# Substitutions in an antibody Fv against a phage tail assembly protein

The target is a phage tail assembly protein from Sphingomonadaceae, or possibly one domain of it.

Target sequence: MELNDQMPSVDDLPEEMVITFRKLLTLGEISYDQIVLREPTALQVTQWDKLSGVEADIVAVSIVSGIPKPAVEKLPIRDLIKASRFIASFLG

Starting Fv: VH: QVQLVQSGAEVKKPGSSVKVSCKASGYVSRHDYTNWVRQAPGQGLEWMGRVFPSYDHTDYAEKFKKRVTITADKSTSTAYMELSSLRSEDTAVYYCARDVGDTDVPIYWGQGTLVTVSS VL: EIVLTQSPDFQSVTPKEKVTITCSANSAIKEVYWYQQKPDQSPKLWVHGTSKLASGVPSRFSGSGSGTDFTLTINSLEAEDAATYYCHHIDDDTQTFGGGTKVEIK

The predicted pose of the binder on its target:
């Protein structure tokens, strides 16, 4: 039975995503050259499930990556999109 | 299970603008891009750009960057593509297409909208 | 900027024969996607990530390649395979299509 002929298999989701920044994210004297994201736990999801929009995405990326929220707020928009789409792929 | 329904065919004069709509229904995620791709008669596919509605973030192909505006209305799950300063070579079928998951691959396609530019 | 060149532009092939479609990039890329389009229809994703067949695509199709050279193969052409096939490349903020290869039944 074909449920969706135009959709890739969900079995192709990677265990983690690494986003390496073109330039360092700096928060005070601390710098980040990448973020690492993995499938969120149910407990982690509860920390943003009542937020919406960009705020929810920033909090989700912060919780899942362990990177402080103020640093995540400095991400280029394309990197935030990549991170958010990866996290959301496990929830849908 | 996303369905995309586009606005109807249009006939336009050179120098005018056209705005094509693309309404999504079904399991619509706020984390999906909506892409616009056109196809001139007898020609190949040409990517025009995309919008990420949640952030109103757009990417445009360089060829169209000065004449195209892609927008989205989150409340109606509708994306729009407006092409200005129309010329006869802009005669084409305009498709919207949504990706899904963490890939940028357009998977769900609208039925296409024929835009004819003639005097 | 990546440019994809497909070859041939057109093939007329006897039923049950092998069809080979090539897609060459002007510089090395990670992967391509393939779309099938029939007249008056929207494109359909056919091959994901160079070699993964989309759901419902018959096993007579295969994709391969790396670097600058990619291939879509139909090992035994069926009537319903007559269509135009496009290779497609996706970058961070741009996407490109090859010029297409039209396949007809002879």
């Amino acid at each position: 039975m074909e449920l969706n002929d135009q959709m890739p298999s969900v079995d192709d989701l990677p265990e983690e995503m690494v986003i390496t920044f073109r330039k360092l994210l700096t928060l005070g004297e601390i710098s980040y050259d990448q973020i690492v994201l993995r499938e969120p736990t149910a407990l982690q999801v509860t920390q943003w499930d009542k937020l919406s929009g960009v705020e929810a995405d920033i909090v989700a990326v912060s919780i899942v990556s362990g990177i402080p929220k103020p640093a995540v707020e400095k991400l280029p928009i394309r990197d935030l999109i990549k991170a958010s789409r990866f996290i959301a792929s496990f929830l849908g | 299970q996303v369905q995309l329904v586009q606005s109807g065919a249009e006939v336009k004069k050179p120098g005018s603008s056209v705005k094509v709509s693309c309404k999504a229904s079904g399991y619509v995620s706020r984390h999906d891009y909506t892409n616009w791709v056109r196809q001139a008669p007898g020609q190949g596919l040409e990517w025009m750009g995309r919008v990420f509605p949640s952030y109103d973030h757009t990417d445009y192909a360089e060829k169209f960057k000065k004449r195209v505006t892609i927008t989205a209305d989150k409340s109606t799950s509708t994306a729009y593509m407006e092409l200005s300063s129309l010329r006869s070579e802009d005669t084409a079928v305009y498709y919207c297409a949504r990706d899904v998951g963490d890939t940028d691959v357009p998977i769900y396609w609208g039925q296409g909208t024929l835009v004819t530019v003639s005097s | 900027e990546i440019v994809l060149t497909q070859s041939p532009d057109f093939q007329s092939v006897t039923p049950k024969e092998k069809v080979t479609i090539t897609c060459s990039a002007n510089s090395a890329i990670k992967e391509v996607y393939w779309y099938q389009q029939k007249p008056d229809q929207s494109p359909k994703l056919w091959v994901h990530g160079t070699s993964k067949l989309a759901s419902g695509v018959p096993s007579r199709f295969s994709g391969s390649g790396s670097g600058t050279d990619f291939t879509l193969t139909i090992n035994s052409l069926e009537a319903e395979d007559a269509a135009t096939y496009y290779c497609h490349h996706i970058d961070d903020d741009t996407q490109t299509f090859g010029g297409g290869t039209k396949v007809e039944i002879k």

The site spans helical stretches around Asp57 and from Ile77 to Ser89, plus the target's N-terminal segment. Binder residues carry HC (heavy chain) or LC (light chain), and unmarked residues belong to the target. Numbering is sequential along each chain. All structures here are predicted, and every binding outcome is inferred from them rather than measured. Each variant builds on the baseline, the best design so far.

## HC Lys31, HC Val99, LC Pro55

Lysine goes in place of HC His31, which touches Asp57, Ser84, Arg85 and Ala88. Valine replaces HC Asp99, salt-bridged to Arg85, and proline replaces LC Ser55, backbone-bonded to Asp5. One would expect this variant to bind far more weakly than the baseline.

The lysine pairs with Asp57, but the Arg85 bridge and Asp5 bond disappear and the pose shifts. Valine lacks a charge and proline a backbone NH, so both plausibly contribute.

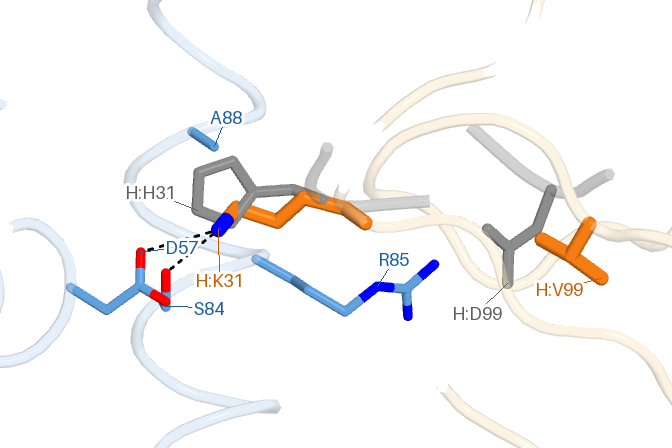
HC His31 to lysine and HC Asp99 to valine near Asp57, Ser84 and Arg85, with old side chains gray, new ones orange and target residues blue. The close-ups each come from a single predicted structure, whose polar contacts are dashed; the discussion ignores those that don't recur across predictions.

## HC Asn32, HC Leu55

This variant has asparagine in place of HC Asp32, which grazes Arg85, and leucine in place of HC Tyr55, which hydrogen-bonds to Asp57 and lies against Val54, Ile77, Leu80 and Ile81. It is predicted to be a weaker binder than the baseline.

Leucine keeps the hydrophobic contacts, and asparagine remains peripheral. Losing the tyrosine's ring and hydroxyl probably matters, although HC Ser54 now bonds to Asp57.

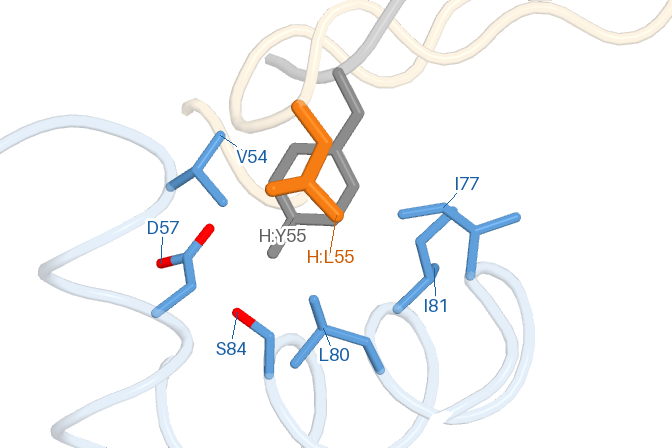
HC Tyr55 to leucine, among Val54, Asp57, Ile77, Leu80 and Ile81.

## HC Lys99, LC Ile55

Lysine stands in place of HC Asp99, a partner of Arg85, and isoleucine in place of LC Ser55, which meets Asp5. Predicted affinity trails the baseline's by a wide margin.

The Asp5 contact vanishes and the pose moves. A positive charge now sits beside Arg85, likely turning attraction into repulsion.

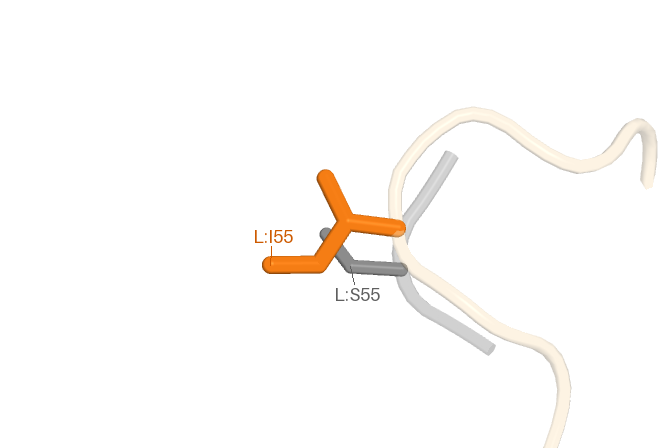
LC Ser55 to isoleucine, with the old binder overlaid on the new pose and no target residue near enough to draw.

## HC Tyr31, HC Val33, HC Gly107

Tyrosine goes in place of HC His31, bonded to Asp57 and Arg85. Valine replaces HC Tyr33, which rests on Ile81 and Arg85, and glycine replaces HC Ile107, which touches Gln6 and Met7. One would expect weaker binding than the baseline's.

The new tyrosine preserves both bonds, but the smaller residues give up their packing, and the shifted pose separates HC Asp99 from Arg85. A looser hold on that arginine may be responsible.

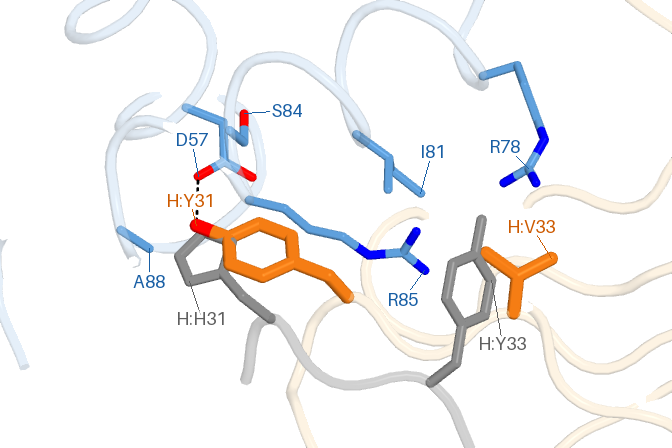
HC His31 to tyrosine and HC Tyr33 to valine, near Asp57, Ile81 and Arg85.

## HC Leu52, HC Asp54, HC Arg55

Leucine sits in place of HC Phe52, which contacts Ile81 and Arg85. Aspartate replaces HC Ser54, which brushes Val54, and arginine replaces HC Tyr55 on the hydrophobic patch around Ile77. The variant is modelled as a much weaker binder than the baseline.

No reliable pose emerges, so its contacts are unknown. Removing aromatic rings and bringing charges to a nonpolar surface is a tentative explanation.

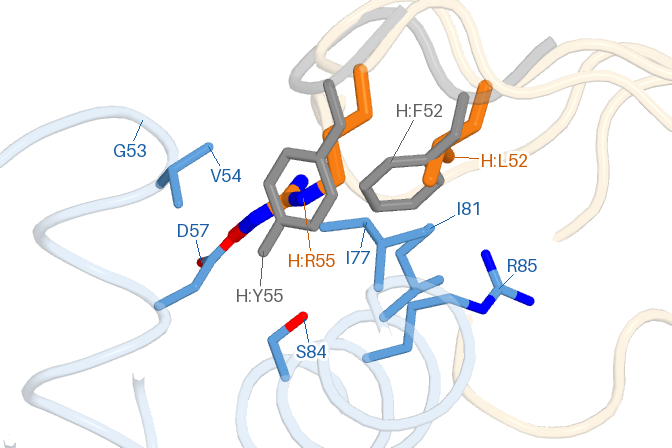
HC Tyr55 to arginine and HC Phe52 to leucine, with Val54, Asp57, Ile77, Ile81 and Arg85.

## HC Gln57, HC Lys103, LC Asn54

Glutamine goes in place of HC His57, which leans on Ile77 and Ile81. Lysine replaces HC Thr103, backbone-bonded to Arg85, and asparagine replaces LC Ala54, which skims Asp5. Computed affinity roughly equals the baseline's, and the substitutions are not kept.

Glutamine retains only Ile81 and lysine loses the Arg85 bond, while asparagine bonds to the Gln6 backbone. Gains and losses may cancel.

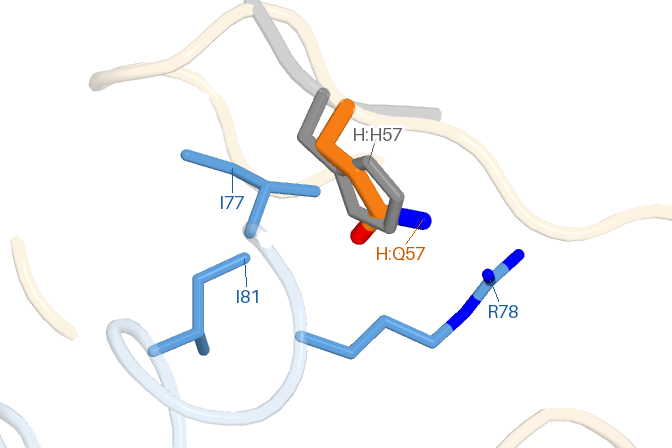
HC His57 to glutamine, beside Ile77, Arg78 and Ile81.

## HC Ser32, HC Phe57

Serine stands in place of HC Asp32, at the edge of Arg85, and phenylalanine in place of HC His57, over Ile77 and Ile81. One would expect this variant to bind more tightly, and it becomes the baseline.

Phenylalanine covers both isoleucines and Arg78, while serine stays peripheral. A less polar ring probably suits this patch, though the two substitutions are not tested separately.

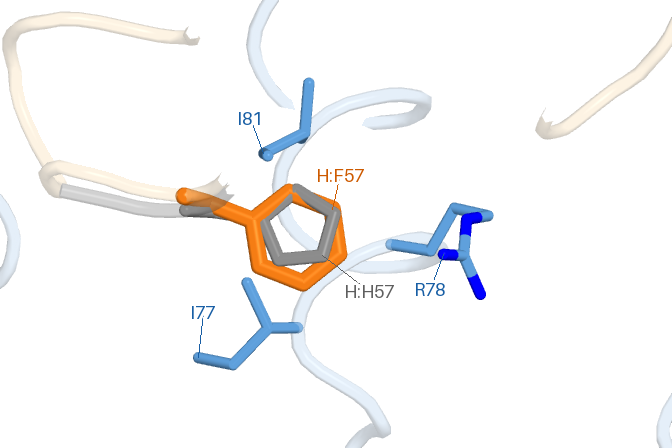
HC His57 to phenylalanine, beside Ile77, Arg78 and Ile81.

## HC Tyr59, HC Gln103, LC Ala92

Tyrosine goes in place of HC Asp59 and alanine in place of LC Asp92, acids that pair with Arg78 and Lys82 respectively. Glutamine replaces HC Thr103, backbone-bonded to Arg85. The variant is predicted to be a weaker binder than the baseline.

Glutamine keeps the backbone bond and tyrosine rests against Arg78. Both original salt bridges go, which likely outweighs a regained one between LC Asp93 and Arg78.

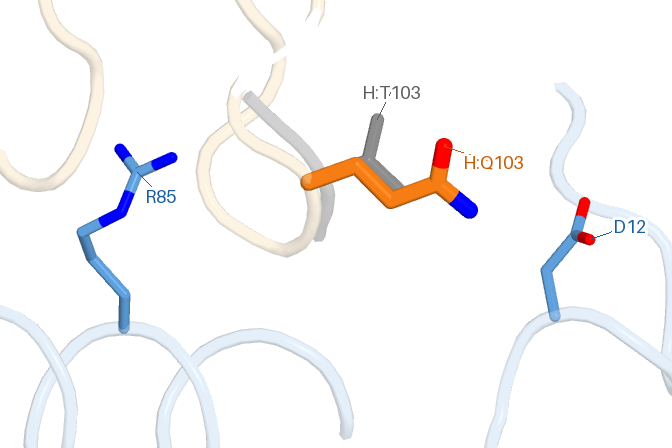
HC Thr103 to glutamine, with Asp12 and Arg85.

## HC Leu30, HC Phe108

Leucine sits in place of HC Arg30, which pairs with Asp57 and bonds to the Gly53 backbone. Phenylalanine replaces HC Tyr108, which only just reaches Met7. Modelled affinity trails the baseline's.

Phenylalanine settles against Met7, but leucine finds no lasting contact. The arginine's polar interactions seem the greater loss.

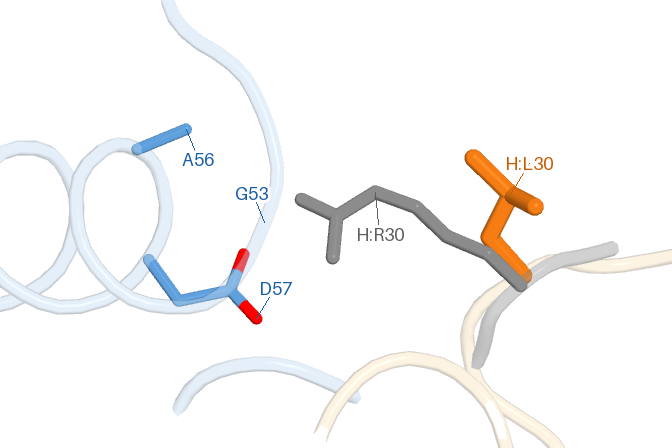
HC Arg30 to leucine, near Gly53, Ala56 and Asp57.

## HC Asn33, HC Asn57, HC Pro102

Asparagines go in place of HC Tyr33, on Ile81 and Arg85, and HC Phe57, on Ile77, Arg78 and Ile81. Proline replaces HC Asp102, which touches Ser89. One would expect far weaker binding than the baseline's.

Proline reaches Leu13, Phe86 and Ser89 and makes a backbone bond to Arg85, but the asparagines lose most of the rings' packing. They are probably too small and polar to cover the helix.

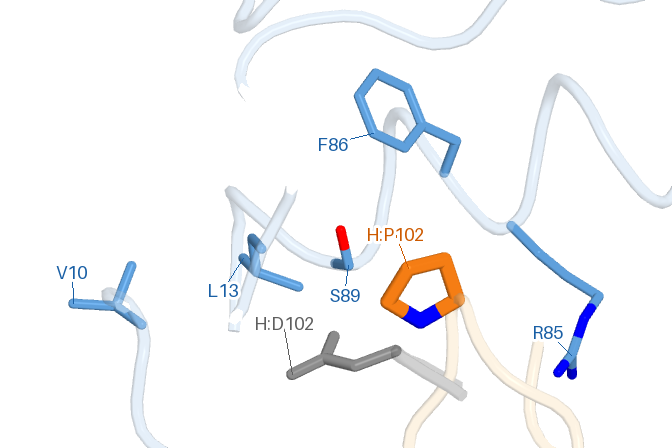
HC Asp102 to proline, near Leu13, Arg85, Phe86 and Ser89.

## HC Ser55, LC Tyr52

Serine stands in place of HC Tyr55, which spans Asp57 and the hydrophobic patch, and tyrosine in place of LC Lys52, which grazes Asp12. The variant is computed to be a much weaker binder than the baseline.

The pose shifts, serine scarcely reaches the patch, and the new tyrosine makes no stable contact. As with leucine earlier, the missing ring and Asp57 bond are the likely cost.

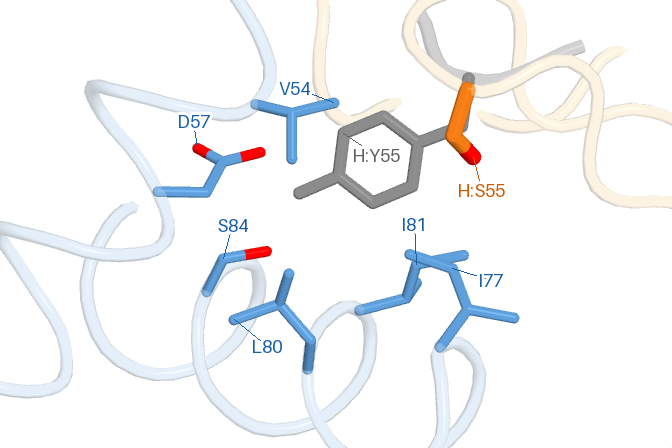
HC Tyr55 to serine, among Val54, Asp57, Ile77, Leu80 and Ile81.

## HC Tyr31, HC Asp32, HC His57

Tyrosine goes in place of HC His31, bonded to Asp57 and Arg85. Aspartate returns in place of HC Ser32, near Arg85, and histidine in place of HC Phe57, on Ile77, Arg78 and Ile81. Predicted affinity falls below the baseline's.

The pose moves but these positions keep their partners, so contacts explain little. Undoing the pair adopted earlier may account for the decline.

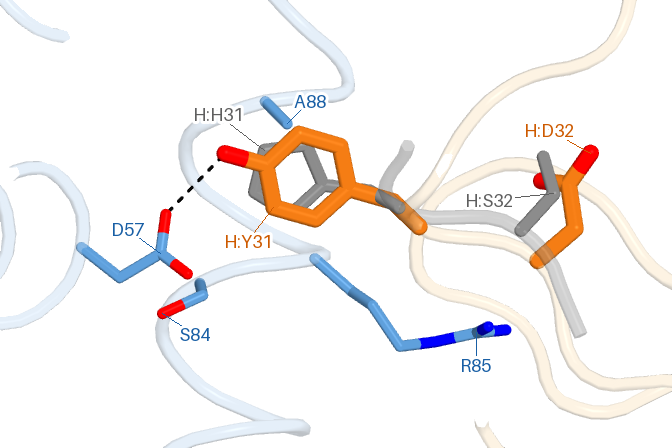
HC His31 to tyrosine and HC Ser32 to aspartate, near Asp57, Ser84, Arg85 and Ala88.

## LC Glu54, LC Glu93

Glutamates sit in place of LC Ala54, now without a regular partner, and LC Asp93, which lies against Arg78. One would expect binding about as tight as that of the baseline, which is retained.

LC Glu54 stays free, and LC Glu93 forms a salt bridge with Arg78 in a shifted pose. That bridge apparently adds little.

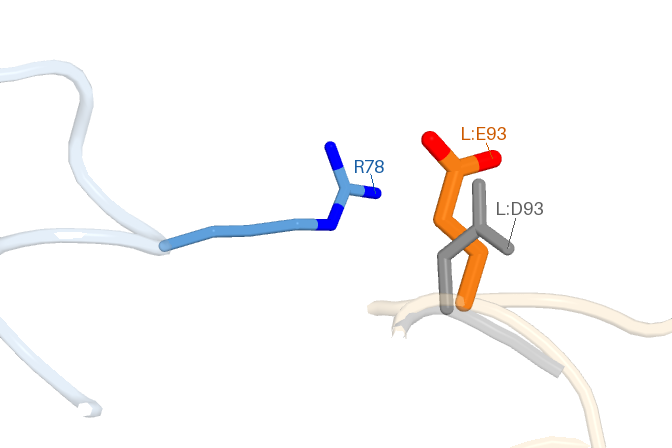
LC Asp93 to glutamate, beside Arg78.

## HC Ala100, HC Asp103

Alanine goes in place of HC Val100, which has no persistent contact, and aspartate in place of HC Thr103, backbone-bonded to Arg85. The variant is predicted to be about as effective a binder, so the baseline stands.

Alanine stays clear of the target, and some packing elsewhere slips. The Arg85 bond survives, presumably because it relies on the main chain.

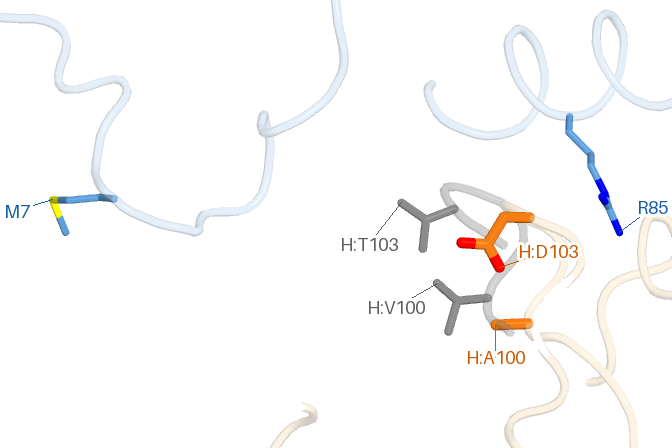
HC Thr103 to aspartate and HC Val100 to alanine, with Met7 and Arg85.

## HC His57, HC Glu99, HC Glu107

Histidine returns in place of HC Phe57, on Ile77, Arg78 and Ile81. Glutamates replace HC Asp99, paired with Arg85, and HC Ile107, resting on Pro8. Computed affinity trails the baseline's.

The Arg85 bridge persists, but histidine loses Arg78 and HC Glu107 leaves Pro8. Reduced nonpolar packing is a plausible cause, though no single substitution can be blamed.

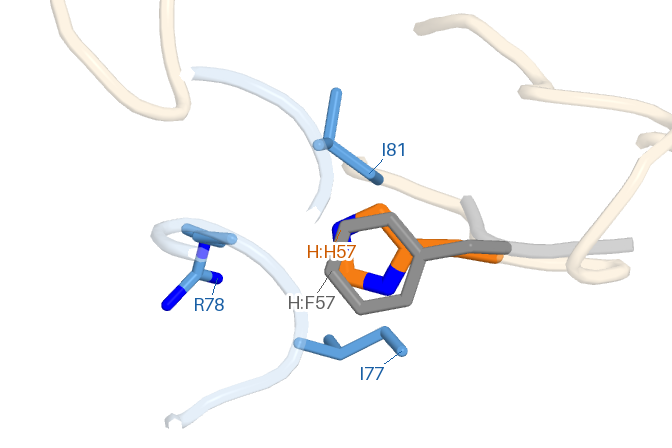
HC Phe57 to histidine, beside Ile77, Arg78 and Ile81.

## HC Arg102, HC Ala105, LC Glu93

Arginine goes in place of HC Asp102, which touches Ser89. Alanine replaces HC Val105, which has no stable contact, and glutamate replaces LC Asp93, against Arg78. One would expect this variant to bind more tightly, and it becomes the baseline.

Arginine lies along Val10, Leu13 and Ser89 and bonds to the Ser89 backbone. Alanine remains free and glutamate stays on Arg78. As the pose shifts, HC Thr103 trades Arg85 for Pro8 and LC Ser55 regains Asp5. Arginine's reach may help, but its effect is not isolated.

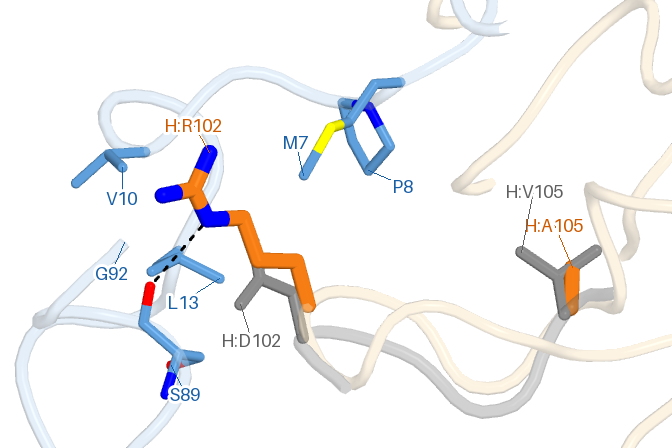
HC Asp102 to arginine and HC Val105 to alanine, with Pro8, Val10, Leu13 and Ser89.

## The resulting design and the target's preferences

The best design overall carries HC Ser32, HC Phe57, HC Arg102, HC Ala105 and LC Glu93. Its modelled interface is confident, and it is predicted to bind far better than the start.

Final Fv: VH: QVQLVQSGAEVKKPGSSVKVSCKASGYVSRHSYTNWVRQAPGQGLEWMGRVFPSYDFTDYAEKFKKRVTITADKSTSTAYMELSSLRSEDTAVYYCARDVGRTDAPIYWGQGTLVTVSS VL: EIVLTQSPDFQSVTPKEKVTITCSANSAIKEVYWYQQKPDQSPKLWVHGTSKLASGVPSRFSGSGSGTDFTLTINSLEAEDAATYYCHHIDDETQTFGGGTKVEIK

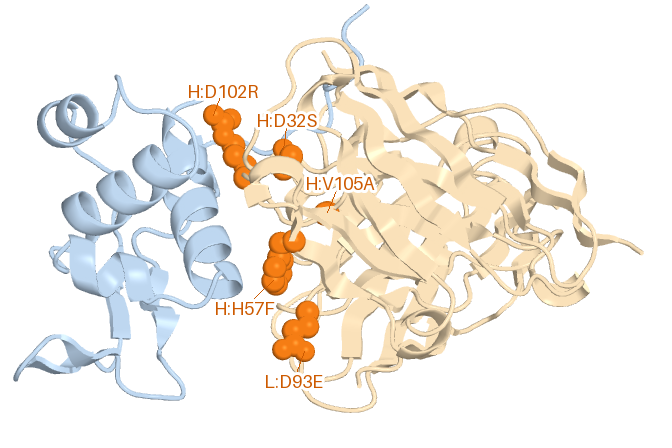
The whole final complex, with the target pale blue, the binder pale orange and side chains that differ from the start as orange spheres.

The predictions favor aromatic cover over Val54, Ile77, Leu80 and Ile81, supplied by HC Tyr33, HC Phe52, HC Tyr55 and HC Phe57. Around this core they favor complementary polar groups. HC Arg30, HC His31 and HC Tyr55 engage Asp57, HC Asp99 and HC Asp104 pair with Arg85, HC Asp59 with Arg78, and LC Asp92 with Lys82. A long hydrogen-bond donor at HC 102 also appears to suit the surface by Leu13 and Ser89.

HC 100, HC 103 and LC 54 seem tolerant, and LC 93 accepts either acid. Although the substitutions all come in groups, the predictions argue against shrinking the core aromatics, removing the charges that face Asp57, Arg78, Lys82 and Arg85, or placing a positive side chain at HC 99.